# Antibody mutations against an ArnR1-like winged helix domain

The target is an ArnR1-like winged helix-turn-helix domain-containing protein from a Thermoprotei archaeon.

Target sequence: MKKRSAYDIYADVLKVVKALGYASITKISYGAELPVDRAKKAVNVLLRAGLLEKRVKGGRVFYTVTGRGLEYLEIYFKLKEYLKNVEKSTSNQY

Starting antibody Fv, numbered sequentially along each chain: VH: QVQLVQSGAEVKKPGASVKVSCKASGYTFTNSFIHWVRQAPGQGLEWMGETAPGGYPPTYNEKFKGKATMTRDTSTSTAYMELSSLRSEDTAVYYCTIESSDRPGMTYWGQGTLVTVSS VL: DIVMTQTPLSLSVTPGQPASISCRSSQSLLHDDGYNYLEWYLQKPGQSPKLLIYKASNRASGVPDRFSGSGSGTGFTLKISRVEAEDVGVYYCFQTLKYPYTFGGGTKLEIK

This is the structural model for those sequences.
């Protein structure tokens, strides 16, 4: 029941696309647990930011992760790691 | 580094079949399209078809439907193309090539396999 | 099928001089995403083809900046600003917008 931040959603999308290599919007929607309209919006943000790249294959549309997209994932996981111990300490103060 | 090594040259009689192999080293192609391209002697390049990753169906150029069968074995990183009912006009160099997810276009090419069909 | 027509069929160029190769497609290669799905390949004598340009104007990794691609819709151009001896071979345009994917007939570049 914890809602994902936008940055969490972008990481989830990037992880799905990285794992698939070539990902359709339908596979992104399923793998990132997003309704299709929300997956399209997230993908559009990531395309504009240069974290995803569109590939057209015989009229079918796929997405791939760019080098900048892989860098986002590295930064994202490092950030989550640094804050994990702080969150742990805060929760224990109840 | 990525290398694609194809099986050696073949000489076949009309009506026979041939199976060309293409083994990747330094690369896992499970998430890539694998294309086959032919070049008849003294002629240009012709796209024959592709195998797709991830459960997507392969696509053949209609000219080669029924002639060519393209498969892959991801456990051995090897792609195959079988040509059936060979005729003299099937004499050509056959290339395998990979369109990887991390690089646009057909970036990794095998050395080519000459298939000669003669009576 | 999309027919790809290259001109000239061959050209001879003095080393250090520019070269220009044209490719025309029978249908527009412009997708509604704003990109043209046109690639350029070089096949040097005795070698496999190598990718030079993708999406009409983007150089592939490791391709010298003397190579450039331009054009949109049905007309495309590959330019070499200063031809070198290693540039000899046959150049092909290639479309990936619609199946079957199709090559142009090729343009042979020779050194004078």
């Amino acid at each position: 029941m914890k809602k994902r931040s936008a940055y969490d959603i972008y990481a989830d999308v990037l992880k799905v696309v990285k794992a698939l290599g070539y990902a359709s919007i339908t596979k992104i929607s399923y793998g990132a647990e997003l309704p299709v309209d929300r997956a399209k919006k997230a993908v559009n943000v990531l395309l504009r930011a240069g974290l995803l790249e569109k590939r057209v294959k015989g009229g079918r549309v796929f997405y791939t992760v760019t080098g900048r997209g892989l860098e986002y994932l590295e930064i994202y996981f490092k950030l989550k790691e640094y804050l994990k111990n702080v969150e742990k300490s805060t929760s224990n103060q109840y | 580094q990525v290398q694609l090594v194809q099986s050696g040259a073949e000489v076949k009689k009309p009506g026979a079949s041939v199976k060309v192999s293409c083994k990747a080293s330094g690369y896992t192609f499970t998430n890539s399209f694998i294309h086959w391209v032919r070049q008849a002697p003294g002629q240009g390049l012709e796209w024959m078809g592709e195998t797709a990753p991830g459960g997507y169906p392969p696509t053949y150029n209609e000219k080669f439907k029924g002639k060519a069968t393209m498969t892959r074995d991801t456990s051995t990183s090897t792609a195959y193309m079988e040509l059936s009912s060979l005729r003299s006009e099937d004499t050509a160099v056959y290339y395998c090539t990979i369109e990887s997810s991390d690089r646009p276009g057909m970036t990794y090419w095998g050395q080519g396999t000459l298939v000669t069909v003669s009576s | 099928d999309i027919v790809m027509t290259q001109t000239p069929l061959s050209l001879s160029v003095t080393p250090g001089q520019p070269a220009s190769i044209s490719c025309r497609s029978s249908q527009s290669l412009l997708h509604d995403d704003g990109y043209n799905y046109l690639e350029w390949y070089l096949q040097k004598p005795g070698q496999s083809p190598k990718l030079l340009i993708y999406k009409a104007s983007n150089r592939a990794s490791g391709v010298p900046d003397r190579f450039s691609g331009s054009g949109s819709g049905t007309g495309f151009t590959l330019k070499i600003s200063r031809v070198e001896a290693e540039d000899v071979g046959v150049y092909y345009c290639f479309q990936t917008l619609k199946y079957p994917y199709t090559f142009g007939g090729g343009t042979k570049l020779e050194i004078k």

All structures and binding effects here are model predictions, and experiments might show something different.

## The loops facing target Tyr22 and Lys57

Is there any binding benefit from heavy p.Phe33Gln + heavy p.Glu99Leu + light p.Tyr99Gln? Heavy Phe33 rests against target Tyr22 and Lys57, and heavy Glu99 forms a salt bridge with that lysine. Light Tyr99 contacts target Lys57 and Gly58 and hydrogen-bonds to Arg60.

Prediction: None; the combination is a liability, and no reliable complex emerges. Stripping two rings and a negative charge from around target Lys57 may be responsible, but the individual effects cannot be separated.

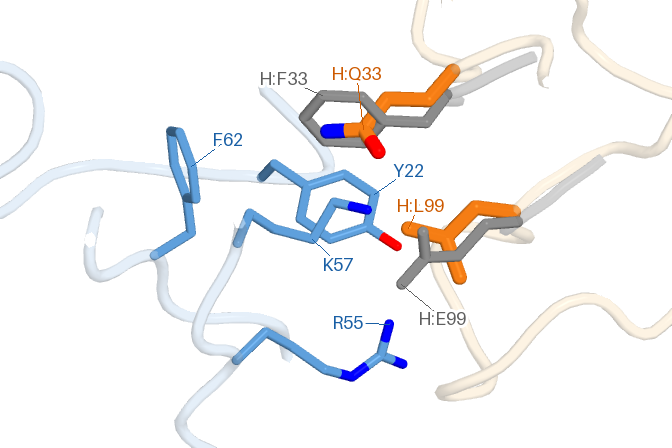
Heavy p.Phe33Gln + p.Glu99Leu near target Tyr22, Arg55, Lys57 and Phe62, with old side chains gray, new ones orange and target residues blue. These views use one predicted model apiece and draw its polar contacts as dashes; only those that persist from model to model count as bonds in the text.

Does heavy p.Pro57Gln weaken the antibody's hold on the target? This CDR-H2 proline makes no consistent contact.

Prediction: No, the hold is essentially unaffected. Glutamine also stays clear of the target, which probably explains the indifference. The starting antibody remains the working design.

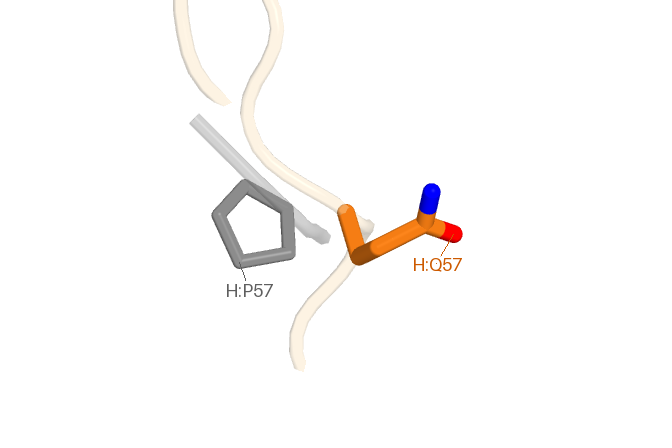
Heavy p.Pro57Gln, with no target residue close enough to be drawn.

Relative to the working design, is heavy p.Phe33Trp + heavy p.Arg103Leu + light p.Leu97Tyr a tighter or a looser binder? Heavy Phe33 contacts target Tyr22 and Lys57, heavy Arg103 grazes target Arg55, and light Leu97 shares a backbone hydrogen bond with target Gly59.

Prediction: Looser, with no dependable placement on the target. Tryptophan might crowd the space beside target Tyr22, though either accompanying mutation could be the cause.

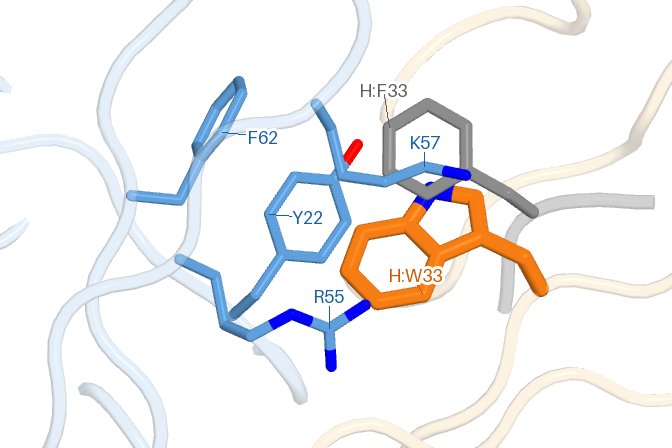
Heavy p.Phe33Trp near target Tyr22, Arg55, Lys57 and Phe62.

Is heavy p.Ser32Tyr + heavy p.Ser100Tyr + light p.Tyr99Arg deleterious to binding? Heavy Ser32 brushes target Tyr22, and heavy Ser100 makes backbone hydrogen bonds to target Tyr22 and Arg55. Light Tyr99 meets target Lys57, Gly58 and Arg60.

Prediction: No, it is about neutral and is not carried forward. Heavy Tyr32 finds no lasting partner, and heavy Tyr100 keeps only the bond to target Arg55. Light Arg99 still touches target Gly58 but brings positive charge near Arg60. A new hydrogen bond from heavy Ser101 to the target Gly21 backbone may offset these losses.

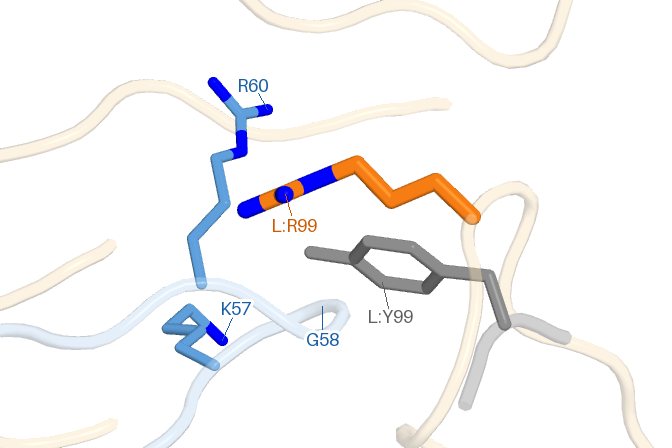
Light p.Tyr99Arg near target Lys57, Gly58 and Arg60.

Does binding rise after light p.Leu97Asp? The leucine's main chain hydrogen-bonds to that of target Gly59.

Prediction: No, it stays about flat, so leucine stays. Aspartate only skims target Gly58 and Gly59, suggesting that neither the leucine side chain nor that bond is decisive.

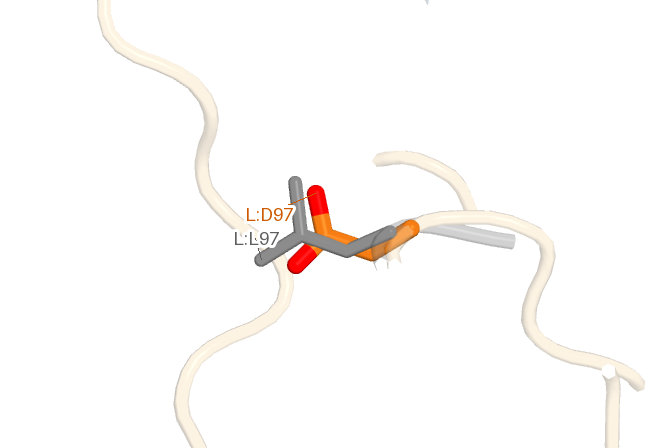
Light p.Leu97Asp, with no target residue near enough to appear.

## The light chain at target Val56

Does light p.Tyr37Phe bring any binding benefit? This CDR-L1 tyrosine lies against target Val56.

Prediction: No, it is a liability, and the candidate has no convincing bound position. Only a hydroxyl is removed, and it has no evident bond to the target, so the contacts do not explain the loss.

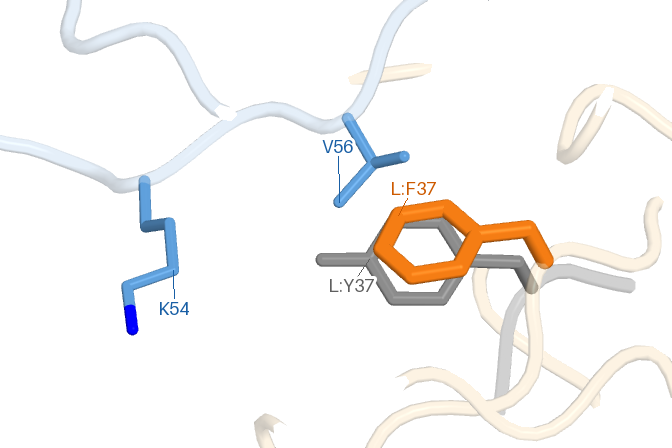
Light p.Tyr37Phe near target Lys54 and Val56.

Does light p.Tyr37Thr reduce the hold on the target? It replaces the same ring beside target Val56 with a small, branched side chain.

Prediction: No, the hold becomes firmer, and this candidate becomes the working design. Threonine keeps the contact with target Val56, and light Tyr35 joins it, while heavy Tyr56 leaves target Phe62. The smaller residue may let its neighbor settle against the valine.

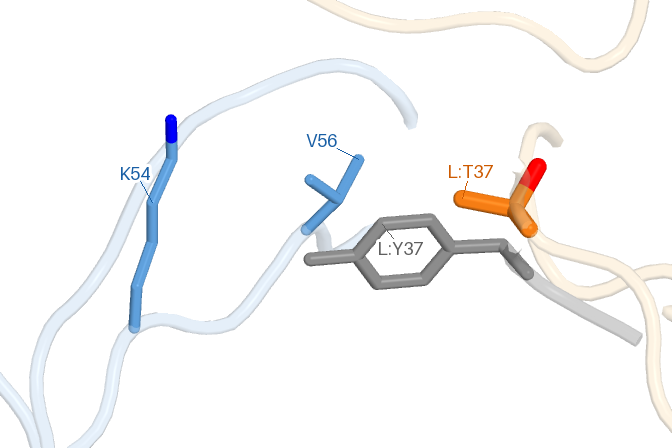
Light p.Tyr37Thr near target Lys54 and Val56.

## Contacts along the target's strands and loops

Is heavy p.Tyr56His + heavy p.Arg103Ile + light p.Asp33Arg tighter or looser than the working design? Heavy Tyr56 now rests on target Tyr22 and hydrogen-bonds to the Leu20 backbone. Heavy Arg103 bonds through its backbone to target Arg55, and light Asp33 forms a salt bridge with target Lys54.

Prediction: Much looser, with no credible complex. Swapping attraction to target Lys54 for repulsion is a plausible cause, but that mutation is not tested alone.

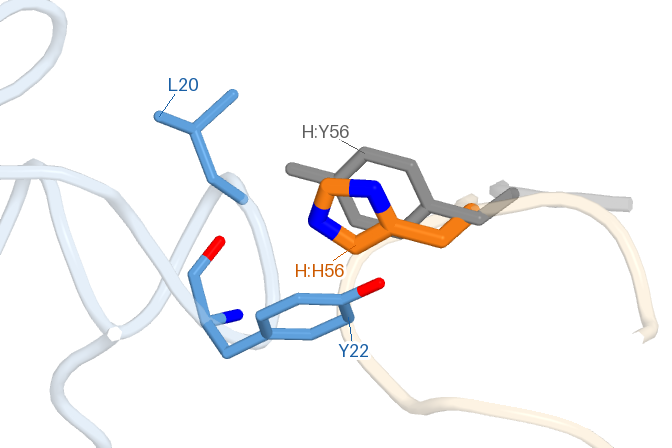
Heavy p.Tyr56His near target Leu20 and Tyr22.

Is heavy p.Glu99Asp deleterious to binding? In the working design, the glutamate forms salt bridges with target Arg55 and Lys57.

Prediction: No, it is roughly neutral, and glutamate is retained. The shorter acid keeps the bridge to target Lys57 and hydrogen-bonds to Tyr22, but no longer pairs with Arg55. Heavy Glu50 loses its own bridge to target Lys57, while heavy Asn31 gains contacts with target Ala19 and Leu20, and heavy Phe33 with target Phe62. The charge may matter more here than the exact length.

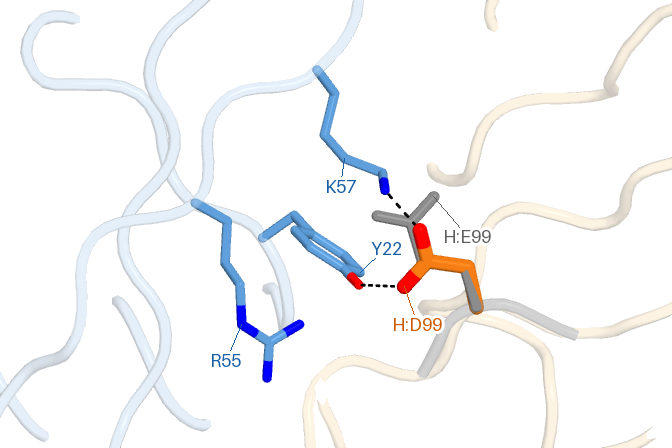
Heavy p.Glu99Asp near target Tyr22, Arg55 and Lys57.

Determine whether binding rises after light p.Thr37Gln. The threonine sits against target Val56, alongside light Tyr35.

Prediction: No, it falls. Glutamine hardly reaches target Val56, light Tyr35 loses that contact, and heavy Glu99 loses its bridge to target Arg55. Heavy Asn31 and Gly54 gain contacts elsewhere, apparently too little to compensate. A flexible, polar amide seems a poor partner for the valine.

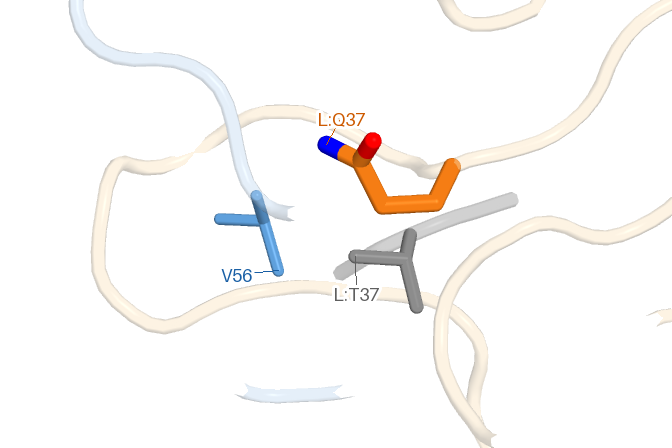
Light p.Thr37Gln beside target Val56.

Is there any binding benefit from heavy p.Tyr56Arg? The tyrosine leans on target Tyr22 and hydrogen-bonds to the Leu20 backbone.

Prediction: Yes, a benefit, and the mutation joins the working design. Arginine itself makes only glancing contact with target Tyr22 and Phe62. Heavy Glu99 and Ser100 gain backbone hydrogen bonds to target Tyr22, and heavy Glu99 closes in on target Lys57 while losing Arg55. Heavy Pro53 slips off target Tyr22. The gain may come indirectly, from a better seating of CDR-H3.

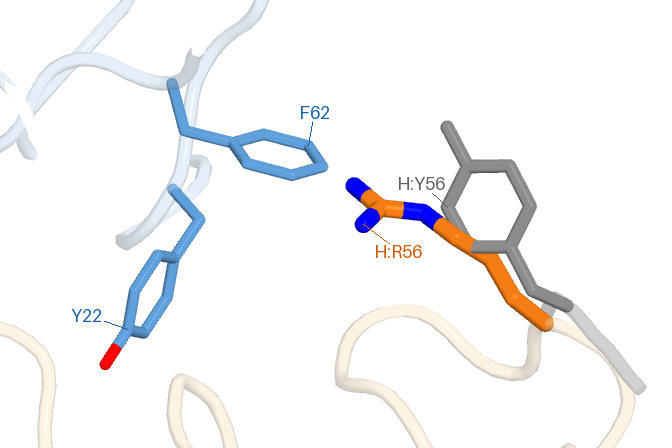
Heavy p.Tyr56Arg near target Tyr22 and Phe62.

Does light p.Lys55Val loosen the hold on the target? This CDR-L2 lysine only just reaches target Glu53.

Prediction: Yes, the hold is greatly reduced, and no trustworthy complex forms. So faint a contact does not explain so large an effect. The lysine may supply longer-range attraction to the glutamate or support nearby loops.

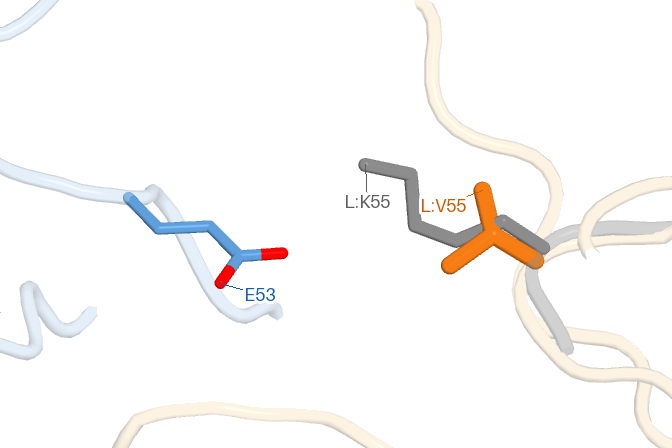
Light p.Lys55Val near target Glu53.

Compared with the working design, does heavy p.Ser101Leu bind more tightly or more loosely? The serine contacts target Gly21 and Tyr22 and makes a backbone hydrogen bond to Arg55.

Prediction: Neither; affinity about matches, and serine stays. Leucine preserves all of these contacts, perhaps because the hydrogen bond needs no particular side chain. Heavy Pro53 and Arg56 gain contact with target Tyr22, while heavy Asn31 and Glu99 give up some of their contacts.

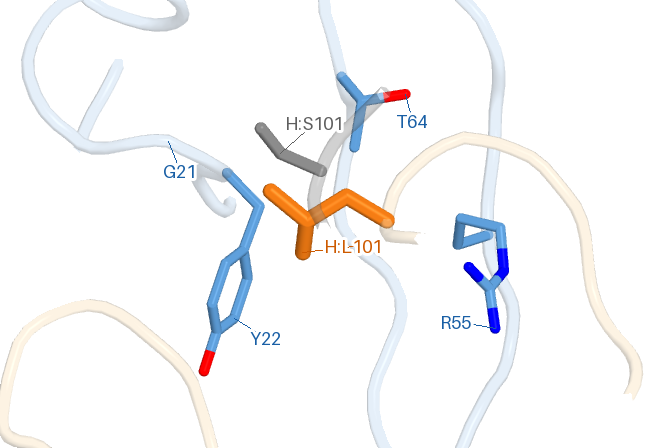
Heavy p.Ser101Leu near target Gly21, Tyr22, Arg55 and Thr64.

Is heavy p.Glu99Met + light p.Tyr35Phe + light p.Tyr99Val deleterious? Heavy Glu99 pairs with target Lys57 and makes a backbone hydrogen bond to Tyr22. Light Tyr35 lies along target Lys54, Arg55 and Val56, hydrogen-bonding to the valine's backbone. Light Tyr99 covers target Gly58.

Prediction: Yes, severely, leaving no reliable binding arrangement. An acid, a hydroxyl and a ring disappear together, so none can be singled out. Still, both candidates that remove the charge of heavy Glu99 fare poorly, whereas aspartate is tolerated.

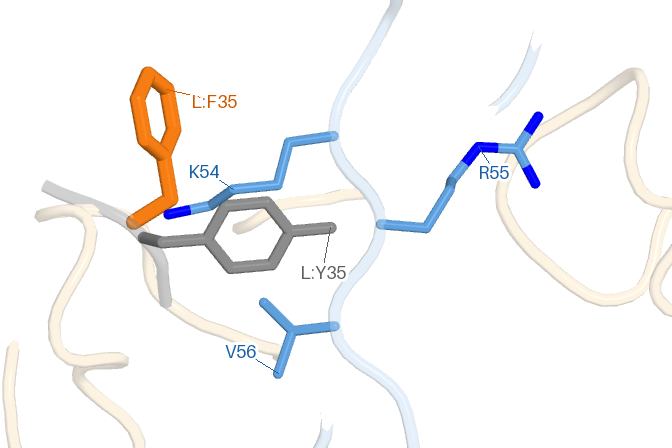
Light p.Tyr35Phe near target Lys54, Arg55 and Val56.

Does binding rise after light p.Tyr99Phe? The tyrosine currently rests on target Gly58.

Prediction: No, it stays roughly level, and tyrosine is kept. Phenylalanine covers the same glycine, and heavy Asn31 picks up target Leu20. The hydroxyl appears dispensable.

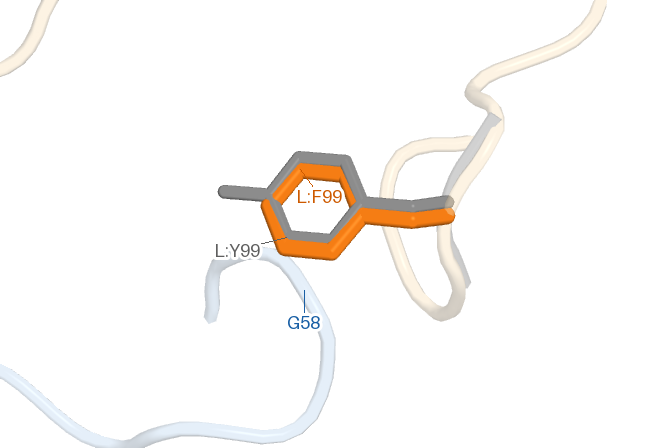
Light p.Tyr99Phe beside target Gly58.

## The edges of the interface

Does heavy p.Asn31Tyr + heavy p.Ser100Thr + light p.Thr37Tyr offer any binding benefit? Heavy Asn31 touches target Gly21, heavy Ser100 makes backbone hydrogen bonds to target Tyr22 and Arg55, and light Thr37 contacts target Val56.

Prediction: Yes, a benefit, and all three mutations enter the working design. Heavy Tyr31 reaches target Lys18, Val65 and Leu70. Heavy Thr100 keeps the bond to target Arg55, and the restored light Tyr37 still meets target Val56. Heavy Ala52 and Pro53 gain contacts on the target's Gly21–Tyr22 loop, while heavy Glu99 and Ser101 lose some of theirs. A ring covering nonpolar side chains and a lysine's hydrocarbon stem is a plausible source of the gain, although no candidate isolates it.

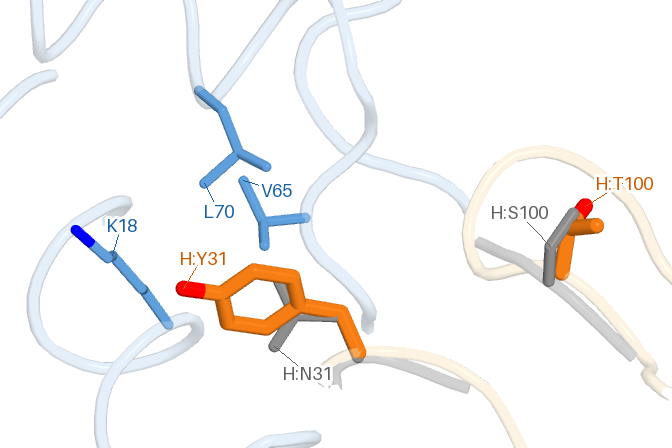
Heavy p.Asn31Tyr + p.Ser100Thr, with target Lys18, Val65 and Leu70 drawn.

Does light p.Lys98Glu reduce the hold on the target? The lysine lightly brushes target Gly58.

Prediction: Yes, the hold is reduced. Glutamate finds no stable partner, heavy Tyr31 loses target Val65, and light His31 loses target Gly59. Heavy Pro104 and light Lys55 newly engage target Glu53, the latter through a salt bridge. The charge reversal may shift the antibody into a less favorable position.

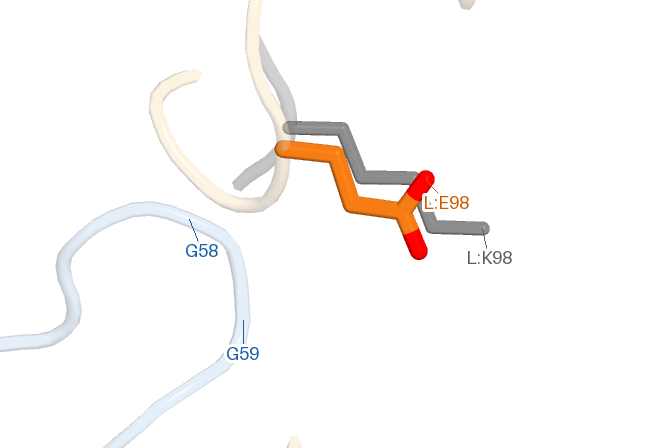
Light p.Lys98Glu near target Gly58 and Gly59.

Is heavy p.Gly54Lys a tighter or a looser binder than the working design? The glycine makes marginal contact with target Leu20 and Gly21.

Prediction: Neither; affinity is about the same, and glycine stays. Lysine lies against both target residues but forms no salt bridge, and the added contact seems to be worth little.

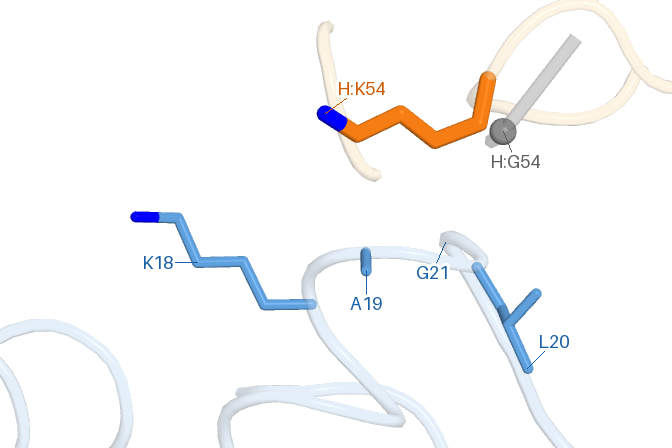
Heavy p.Gly54Lys near target Lys18, Ala19, Leu20 and Gly21.

## What the target wants from a binder

The best design carries heavy p.Asn31Tyr + p.Tyr56Arg + p.Ser100Thr, with light position 37 back at its original tyrosine. It is predicted to bind far better than the starting antibody, through a confidently modelled interface.

Final sequence: VH: QVQLVQSGAEVKKPGASVKVSCKASGYTFTYSFIHWVRQAPGQGLEWMGETAPGGRPPTYNEKFKGKATMTRDTSTSTAYMELSSLRSEDTAVYYCTIETSDRPGMTYWGQGTLVTVSS VL: DIVMTQTPLSLSVTPGQPASISCRSSQSLLHDDGYNYLEWYLQKPGQSPKLLIYKASNRASGVPDRFSGSGSGTGFTLKISRVEAEDVGVYYCFQTLKYPYTFGGGTKLEIK

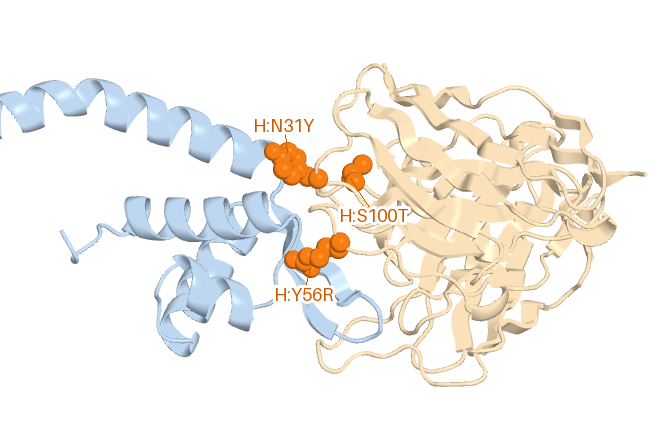
The final complex, with the target pale blue, the antibody pale orange and side chains that differ from the start shown as orange spheres.

The predictions favor acids facing the target's basic strand. Heavy Glu50 and Glu99 pair with target Lys57, heavy Glu99 also with target Arg55, and light Asp33 with target Lys54. Heavy Thr100, Ser101 and Arg103 hold target Arg55 through backbone hydrogen bonds, and side chains at heavy positions 100 and 101 appear to have some latitude.

They also favor covering the target's nonpolar surfaces. Heavy Phe33, Ala52 and Pro53 surround target Tyr22, joined by heavy Arg56, which hydrogen-bonds there in the final model. Heavy Tyr31 spans target Lys18, Val65 and Leu70, and either tyrosine or phenylalanine at light position 99 covers target Gly58. Beside target Val56, light position 37 takes threonine or tyrosine, with threonine ahead in the only direct comparison.

The predictions argue against phenylalanine or glutamine at light position 37, and against light p.Lys55Val and p.Lys98Glu, even though both lysines contact the target only faintly when mutated. Removing the acids at heavy position 99 or light position 33, or replacing heavy Phe33, also looks risky, though that evidence comes only from combined mutations.